# Side-chain substitutions in an antibody Fv designed against transcription elongation factor 1 homolog

The target was transcription elongation factor 1 homolog: MGKRKSRAKPVKRMEQKVPTTFDCPFCNHEKAVDCKIDKDTSIGSIRCRVCNESYQMITNYLSEPIDVYSEWIDQCEAANQ

The starting Fv, numbered sequentially along its heavy (H:) and light (L:) chains, was: VH: QVQLQESGPGLVKPSETLSLTCTVSGFSIIGYLWHWVRQAPGKGLEWLGVIHYSGSTGYNTPFTSRLTISVDTSKNQFSLKLSSVTAADTAVYYCARLEDDYFDHWGQGTLVTVSS VL: EIVLTQSPDFQSVTPKEKVTITCRASQSVGDKLHWYQQKPDQSPKLLIKHVSESVSGIPSRFSGSGSGTDFTLTINSLEAEDAATYYCQQFKSLPPTFGQGTKLEIK

Here is the predicted structure of the unmutated complex.
Amino acid sequence: MGKRKSRAKPVKRMEQKVPTTFDCPFCNHEKAVDCKIDKDTSIGSIRCRVCNESYQMITNYLSEPIDVYSEWIDQCEAANQ
Amino acid sequence: QVQLQESGPGLVKPSETLSLTCTVSGFSIIGYLWHWVRQAPGKGLEWLGVIHYSGSTGYNTPFTSRLTISVDTSKNQFSLKLSSVTAADTAVYYCARLEDDYFDHWGQGTLVTVSS
Amino acid sequence: EIVLTQSPDFQSVTPKEKVTITCRASQSVGDKLHWYQQKPDQSPKLLIKHVSESVSGIPSRFSGSGSGTDFTLTINSLEAEDAATYYCQQFKSLPPTFGQGTKLEIK
């Protein structure tokens, strides 16, 4: 069993946080939308704290919060003709 | 009011393909996750799989080689195909909507019997 | 996969009595544990979500409690219409799973 290779020097290998809040496409309130990705269920969820609009989608191990948000935006654009 | 309705043949011969459609009314299929769950007579509930309107799916492991779930957004419907059926696939099949991590709306269920 | 084991499998109960049904998970499910009622020839109906949260339209005699791996559904004064099979369900992780069911009949 090999060890995980690691790392060098600075112990500051803490992962940088990617954004998980975004502007709401429905009510346009800034940073009102929270996105979560659950690796155990493979579900990405997003919800606006102000207008309560929400969206869920299936994710994979490469998915990031911005990907869920982008899909939601695409869905909102498709609904608006 | 969200309503789900399963439809399809109630009798399927062994080795053939079981095919069902869930029609969703009162709510758009877009934006939620949609599931199939079945219940063999006198038995408990068994999750089969999930679909998103984009076509993304997830299947329960025992069914990965036989199960296909698909969606038709223009009809607000999603469908199930289960190939190579045997008597063990005789069950009531439910479609259901997931809210958060629980199923808040279910179809009425449709019995599919696998018999010669 | 998370296995949910309910107790009892079957219970014959008298109206007006308090009934408890337990659900034990093979590993922690946090608050992602829910309860359903299924009457004969009907689809499941959501009763309690997230362990103890009420659901609109469900009588207040139904309540839930528990945490981690041990959960309880309580019916505080059973009515004849409560004769049904009850299921717990988790979606802490894929696949979502259900308990084997607890069937209540009226004496």

All structures and outcomes were computed, so they are predictions of binding rather than measurements.

## 1. L to N at position L:94

Substituting L to N at position L:94, in CDR-L3, was predicted to boost binding, and the variant became the running best. The leucine had rested against target T41 while its backbone hydrogen-bonded to that of target D40. Asparagine kept both contacts and added a hydrogen bond to the T41 backbone. This target loop probably suited a compact polar group, able to pair with its main chain, better than a hydrocarbon.

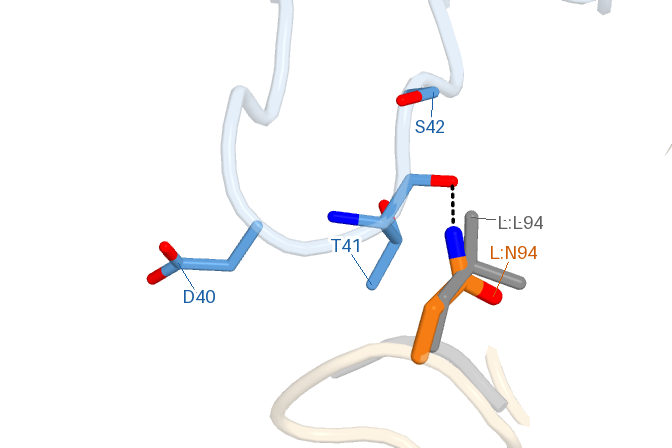
L to N at position L:94, with the old side chain in gray, the new one in orange, and target D40, T41 and S42 in blue. Only one of the repeated predictions is pictured each time, with dashes for its possible hydrogen bonds; the discussion ignores those that don't recur across predictions.

## 2. N to H at position L:94

With N to H at position L:94, predicted affinity was far lower, so asparagine was retained. Whereas L:N94 had engaged target D40 and T41, the histidine variant could not be placed reliably on the target. The rigid imidazole ring may have fitted poorly against the loop, although there were no dependable contacts to confirm this.

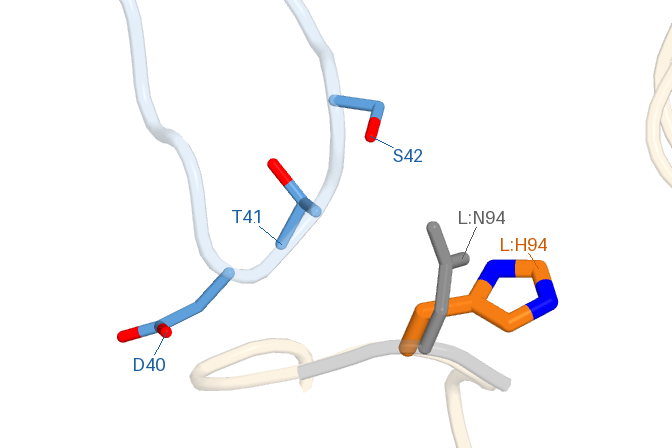
N to H at position L:94, beside target D40, T41 and S42.

## 3. L to Q at position H:33

The substitution L to Q at position H:33, in CDR-H1, was predicted to diminish binding greatly and was discarded. Leucine had lain against target strand residues I43, Q56, M57 and I58, and the variant gave no trustworthy arrangement of the complex. Burying an amide on this largely nonpolar patch would probably cost hydrogen bonds to water without replacing them.

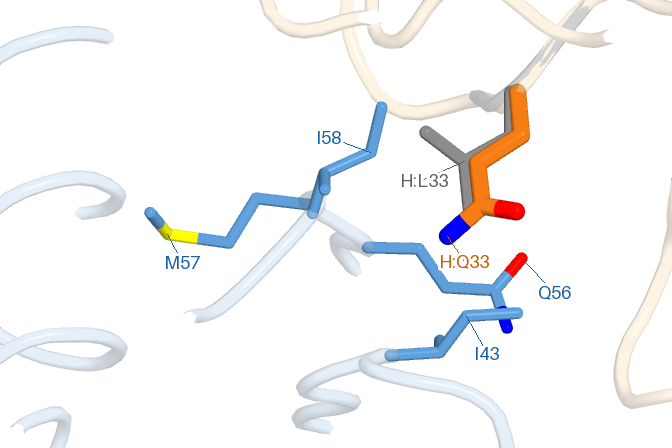
L to Q at position H:33, overlaid on the earlier design's pose, with target I43, Q56, M57 and I58.

## 4. L to S at position H:33

The variant with L to S at position H:33 was predicted to bind much more weakly, and leucine stayed. Again, no reliable binding geometry emerged. Serine is both polar and short, and probably could not cover the target surface around I43, M57 and I58. Together with the glutamine result, this suggested a need for hydrophobic bulk here.

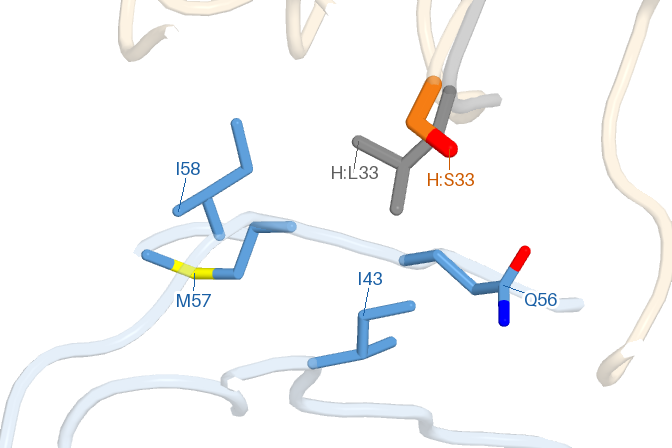
L to S at position H:33, superimposed on the earlier design's pose, with target I43, Q56, M57 and I58.

## 5. L to V at position H:98

For L to V at position H:98, in CDR-H3, predicted affinity was much lower, leaving the running best unchanged. Leucine had only grazed target I43 and Q56, whereas valine hydrogen-bonded to Q56 through its backbone. H:Y32 gained a hydrogen bond to target S54 and contact with Q56, and the H:L33 backbone also bonded to Q56.

Meanwhile, H:Y53 lost contact with target Q75, L:S93 lost contact with target D40, and the H:D100 backbone released target Q56. These exchanges did not clearly explain so large a decline. Valine branches close to the main chain and may have altered the shape of the loop.

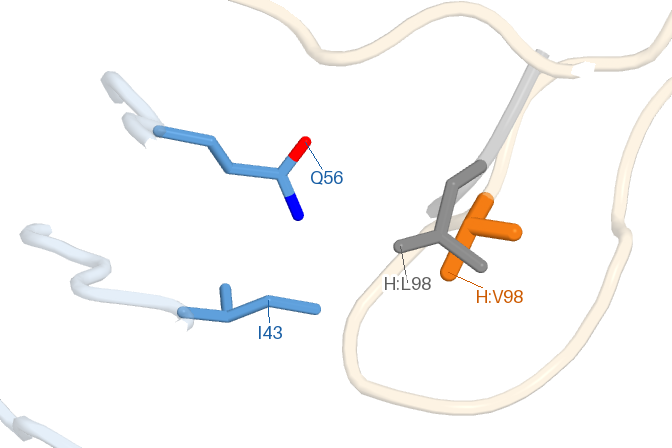
L to V at position H:98, near target I43 and Q56.

## 6. Y to Q at position H:53

Changing Y to Q at position H:53, in CDR-H2, gave a design predicted to bind more tightly, which became the running best. Tyrosine had leaned against target Y55 and the helix residue Q75. Glutamine replaced that packing with a hydrogen bond to Y55. The benefit could have come from the new bond or from exchanging a bulky ring for a slimmer polar side chain, and this trial did not separate the two.

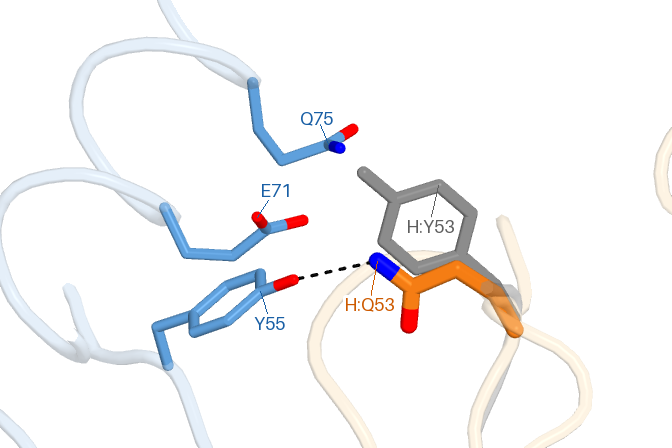
Y to Q at position H:53, with target Y55, E71 and Q75.

## 7. T to W at position H:57

Predicted affinity was about the same after T to W at position H:57, in CDR-H2, and threonine was kept. Both residues made only marginal contact with target I58, although H:H52 gained packing against target Y55 in the variant. The large indole apparently found no additional target surface to cover.

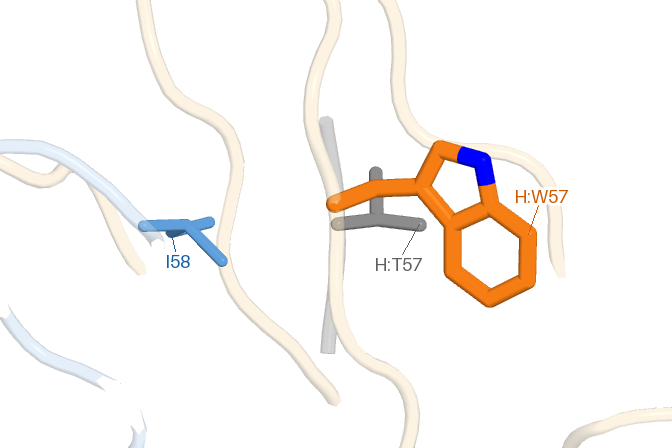
T to W at position H:57, near target I58.

## 8. S to T at position H:56

The substitution S to T at position H:56, also in CDR-H2, left predicted binding essentially unchanged and was not adopted. Threonine sat against target I58 as serine had. There seemed to be room for an extra methyl group, but little to gain from it.

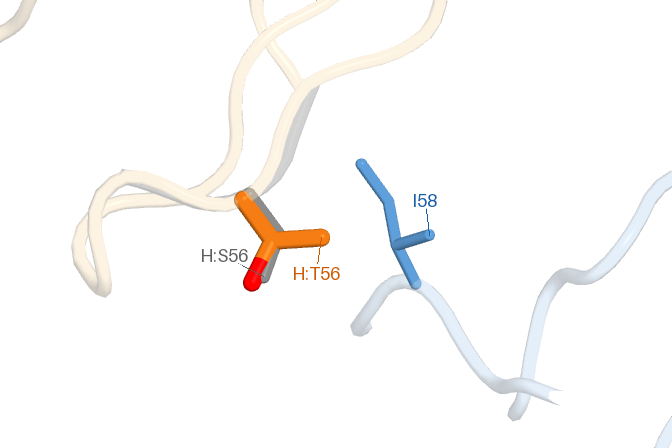
S to T at position H:56, beside target I58.

## 9. S to F at position H:56

Introducing S to F at position H:56 was predicted to diminish binding, so serine remained. Phenylalanine still contacted target I58, but H:L33 lost its packing against target Q56 and M57, and H:H52 lost its hydrogen bond to target Y55. Since threonine had been tolerated, the ring was probably too large and displaced its neighbours from the target strand.

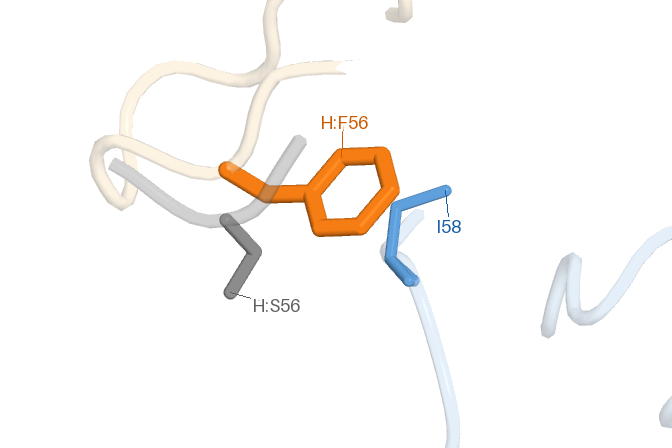
S to F at position H:56, with target I58.

## 10. E to Q at position H:99

With E to Q at position H:99, in CDR-H3, the Fv was predicted to bind about as tightly as before, and glutamate was retained. Removing the charge broke the salt bridge to target R47, leaving glutamine only brushing R47 and Q56. The adjacent H:D100, however, formed its own salt bridge with R47. This handover between acidic neighbours plausibly masked the loss.

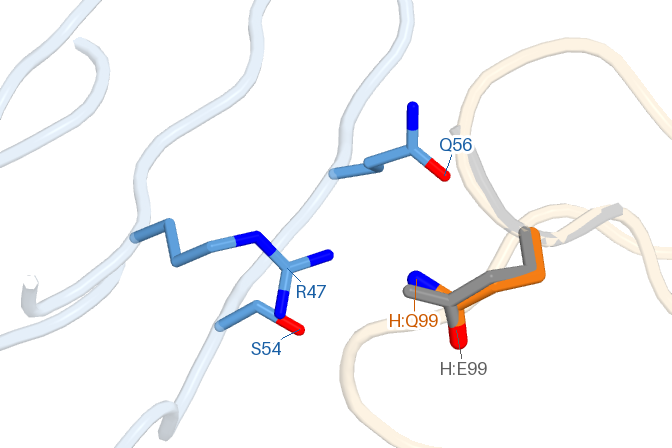
E to Q at position H:99, with target R47, S54 and Q56.

## 11. N to S at position L:94

Substituting N to S at position L:94 made little difference to predicted affinity, and the running best kept asparagine. Serine preserved the hydrogen bonds to the backbones of target D40 and T41 but gave up the packing against T41. Across the residues tried here, small size combined with hydrogen bonding to the loop appeared to matter more than packing.

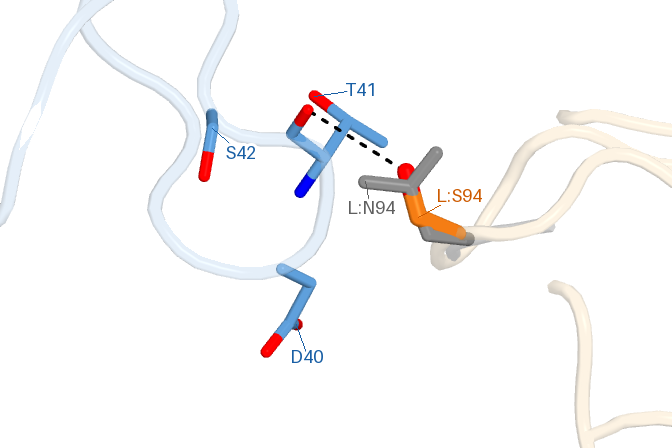
N to S at position L:94, beside target D40, T41 and S42.

## 12. D to F at position H:101

After D to F at position H:101, in CDR-H3, predicted affinity was higher, and this variant became the running best. Aspartate had made no persistent contact with the target, whereas phenylalanine settled against target D38, T41 and I43. The ring probably buried nonpolar surface on T41 and I43, and removing a negative charge near D38 may also have helped.

The surrounding contacts shifted as well. L:K32 gained a salt bridge to target D38, and H:H52 packed against target Y55. The backbone hydrogen bond to target Q56 passed from H:D100 to H:L98, while L:N94 lost its main-chain bond to target D40.

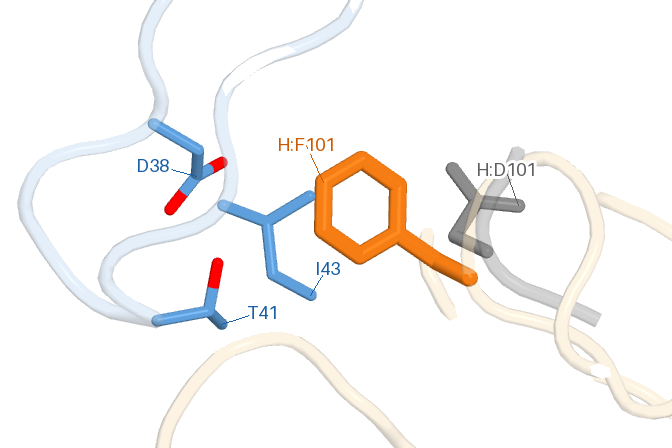
D to F at position H:101, with target D38, T41 and I43.

## 13. S to T at position L:93

The variant carrying S to T at position L:93, in CDR-L3, had much the same predicted affinity and was not carried forward. Either side chain merely skimmed target D40 and T41, consistent with a peripheral position. H:H52 lost its packing against target Y55 at no evident cost.

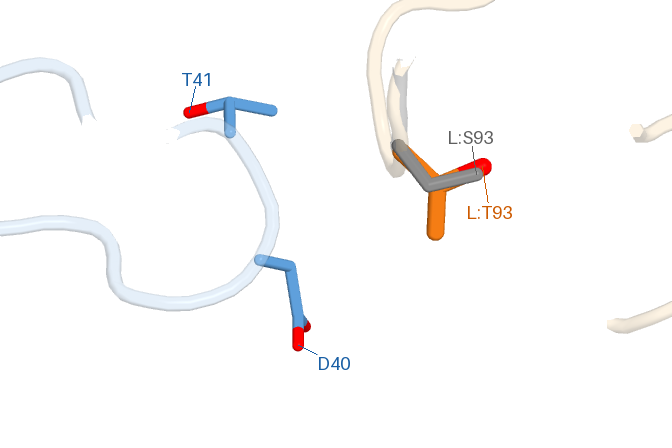
S to T at position L:93, near target D40 and T41.

## 14. F to Y at position H:101

Changing F to Y at position H:101 was predicted to leave binding about level, so phenylalanine stayed. Tyrosine covered the same target residues, D38, T41 and I43, and added a hydrogen bond to D38. L:N94 regained its backbone bond to target D40, but L:K32 lost its salt bridge to D38. These polar changes may have offset each other, with the shared aromatic ring supplying the main benefit.

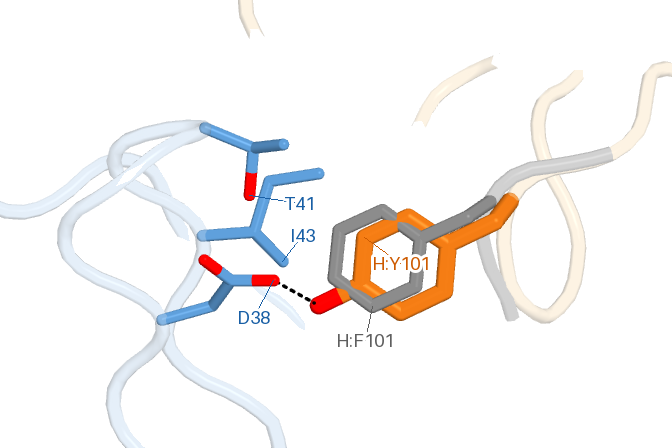
F to Y at position H:101, beside target D38, T41 and I43.

## 15. I to Q at position H:30

For I to Q at position H:30, in CDR-H1, no appreciable change in binding was predicted, and isoleucine was kept. Isoleucine had rested against target Q75, which the new glutamine scarcely reached. H:Q53 switched its hydrogen bond from target Y55 to Q75, and H:H52 no longer packed against Y55. This edge of the interface seemed to accept alternative arrangements.

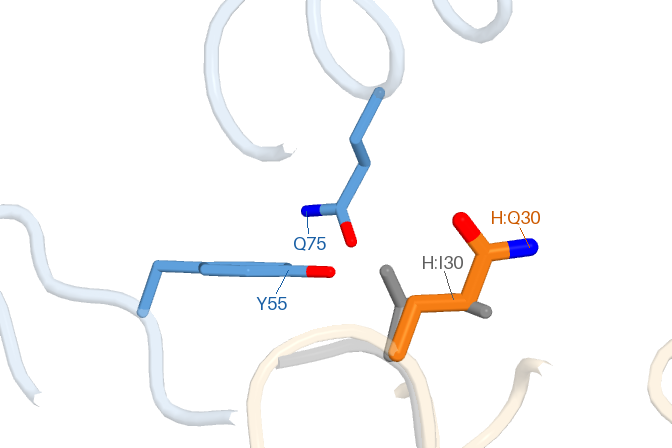
I to Q at position H:30, with target Y55 and Q75.

## 16. Q to N at position H:53

The substitution Q to N at position H:53 gave similar predicted affinity, and glutamine remained. Glutamine had both packed against and hydrogen-bonded to target Y55, whereas the shorter asparagine made only glancing contact with Y55 and Q75. The hydrogen bond therefore appeared dispensable, and the gain in trial 6 may have owed more to removing the tyrosine ring.

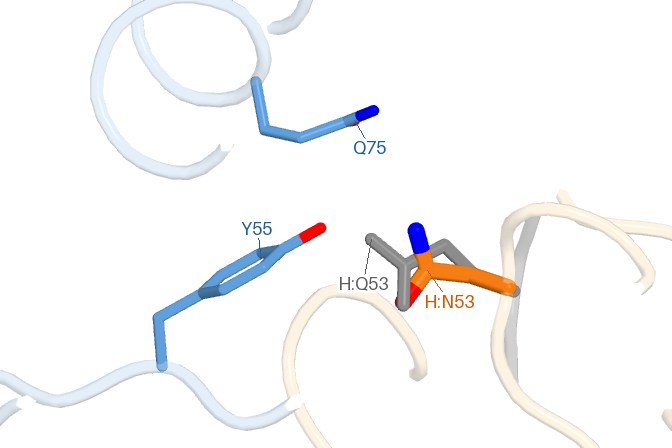
Q to N at position H:53, near target Y55 and Q75.

## The overall best design and the target's preferences

The best design was the one obtained in trial 12: VH: QVQLQESGPGLVKPSETLSLTCTVSGFSIIGYLWHWVRQAPGKGLEWLGVIHQSGSTGYNTPFTSRLTISVDTSKNQFSLKLSSVTAADTAVYYCARLEDFYFDHWGQGTLVTVSS VL: EIVLTQSPDFQSVTPKEKVTITCRASQSVGDKLHWYQQKPDQSPKLLIKHVSESVSGIPSRFSGSGSGTDFTLTINSLEAEDAATYYCQQFKSNPPTFGQGTKLEIK

It carried L to N at position L:94, Y to Q at position H:53 and D to F at position H:101. It was predicted to bind far more tightly than the starting Fv, and its interface was modelled with confidence.

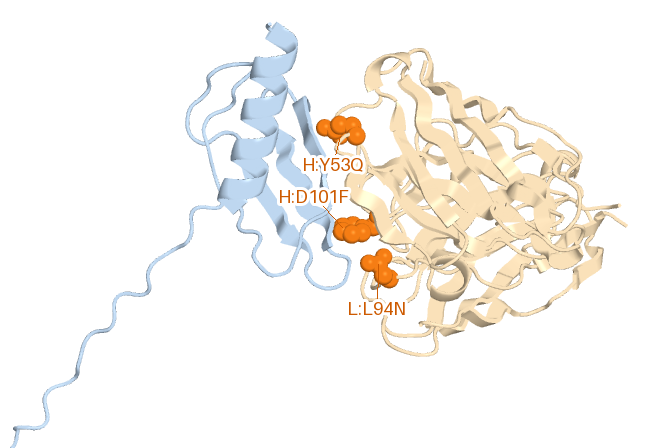
The whole final complex, with the target in pale blue, the binder in pale orange, and side chains that differ from the start as orange spheres.

The predictions favored hydrophobic coverage of the target strands, with leucine at H:33 over I43, Q56, M57 and I58, and an aromatic ring, F or Y, at H:101 over D38, T41 and I43. Beside this core, they favored a compact hydrogen-bonding residue, N or S, at L:94, an amide rather than tyrosine at H:53, and a small side chain at H:56. Leucine was preferred at H:98, even though its contact with the target ran mainly through the backbone.

Further support came from residues that were never varied: H:H52 along target Y55 to I58, the H:G31 backbone at target Q56, L:F91 against target T41 and I43, and salt bridges from L:K32 and L:K92 to target D38 and D40, respectively. Target R47 paired with an acidic residue at either H:99 or H:100. The substitutions tried at H:30, H:57 and L:93 mattered little.

The changes to avoid, according to the predictions, were polar residues at H:33, valine at H:98, histidine at L:94 and, less severely, a bulky ring at H:56.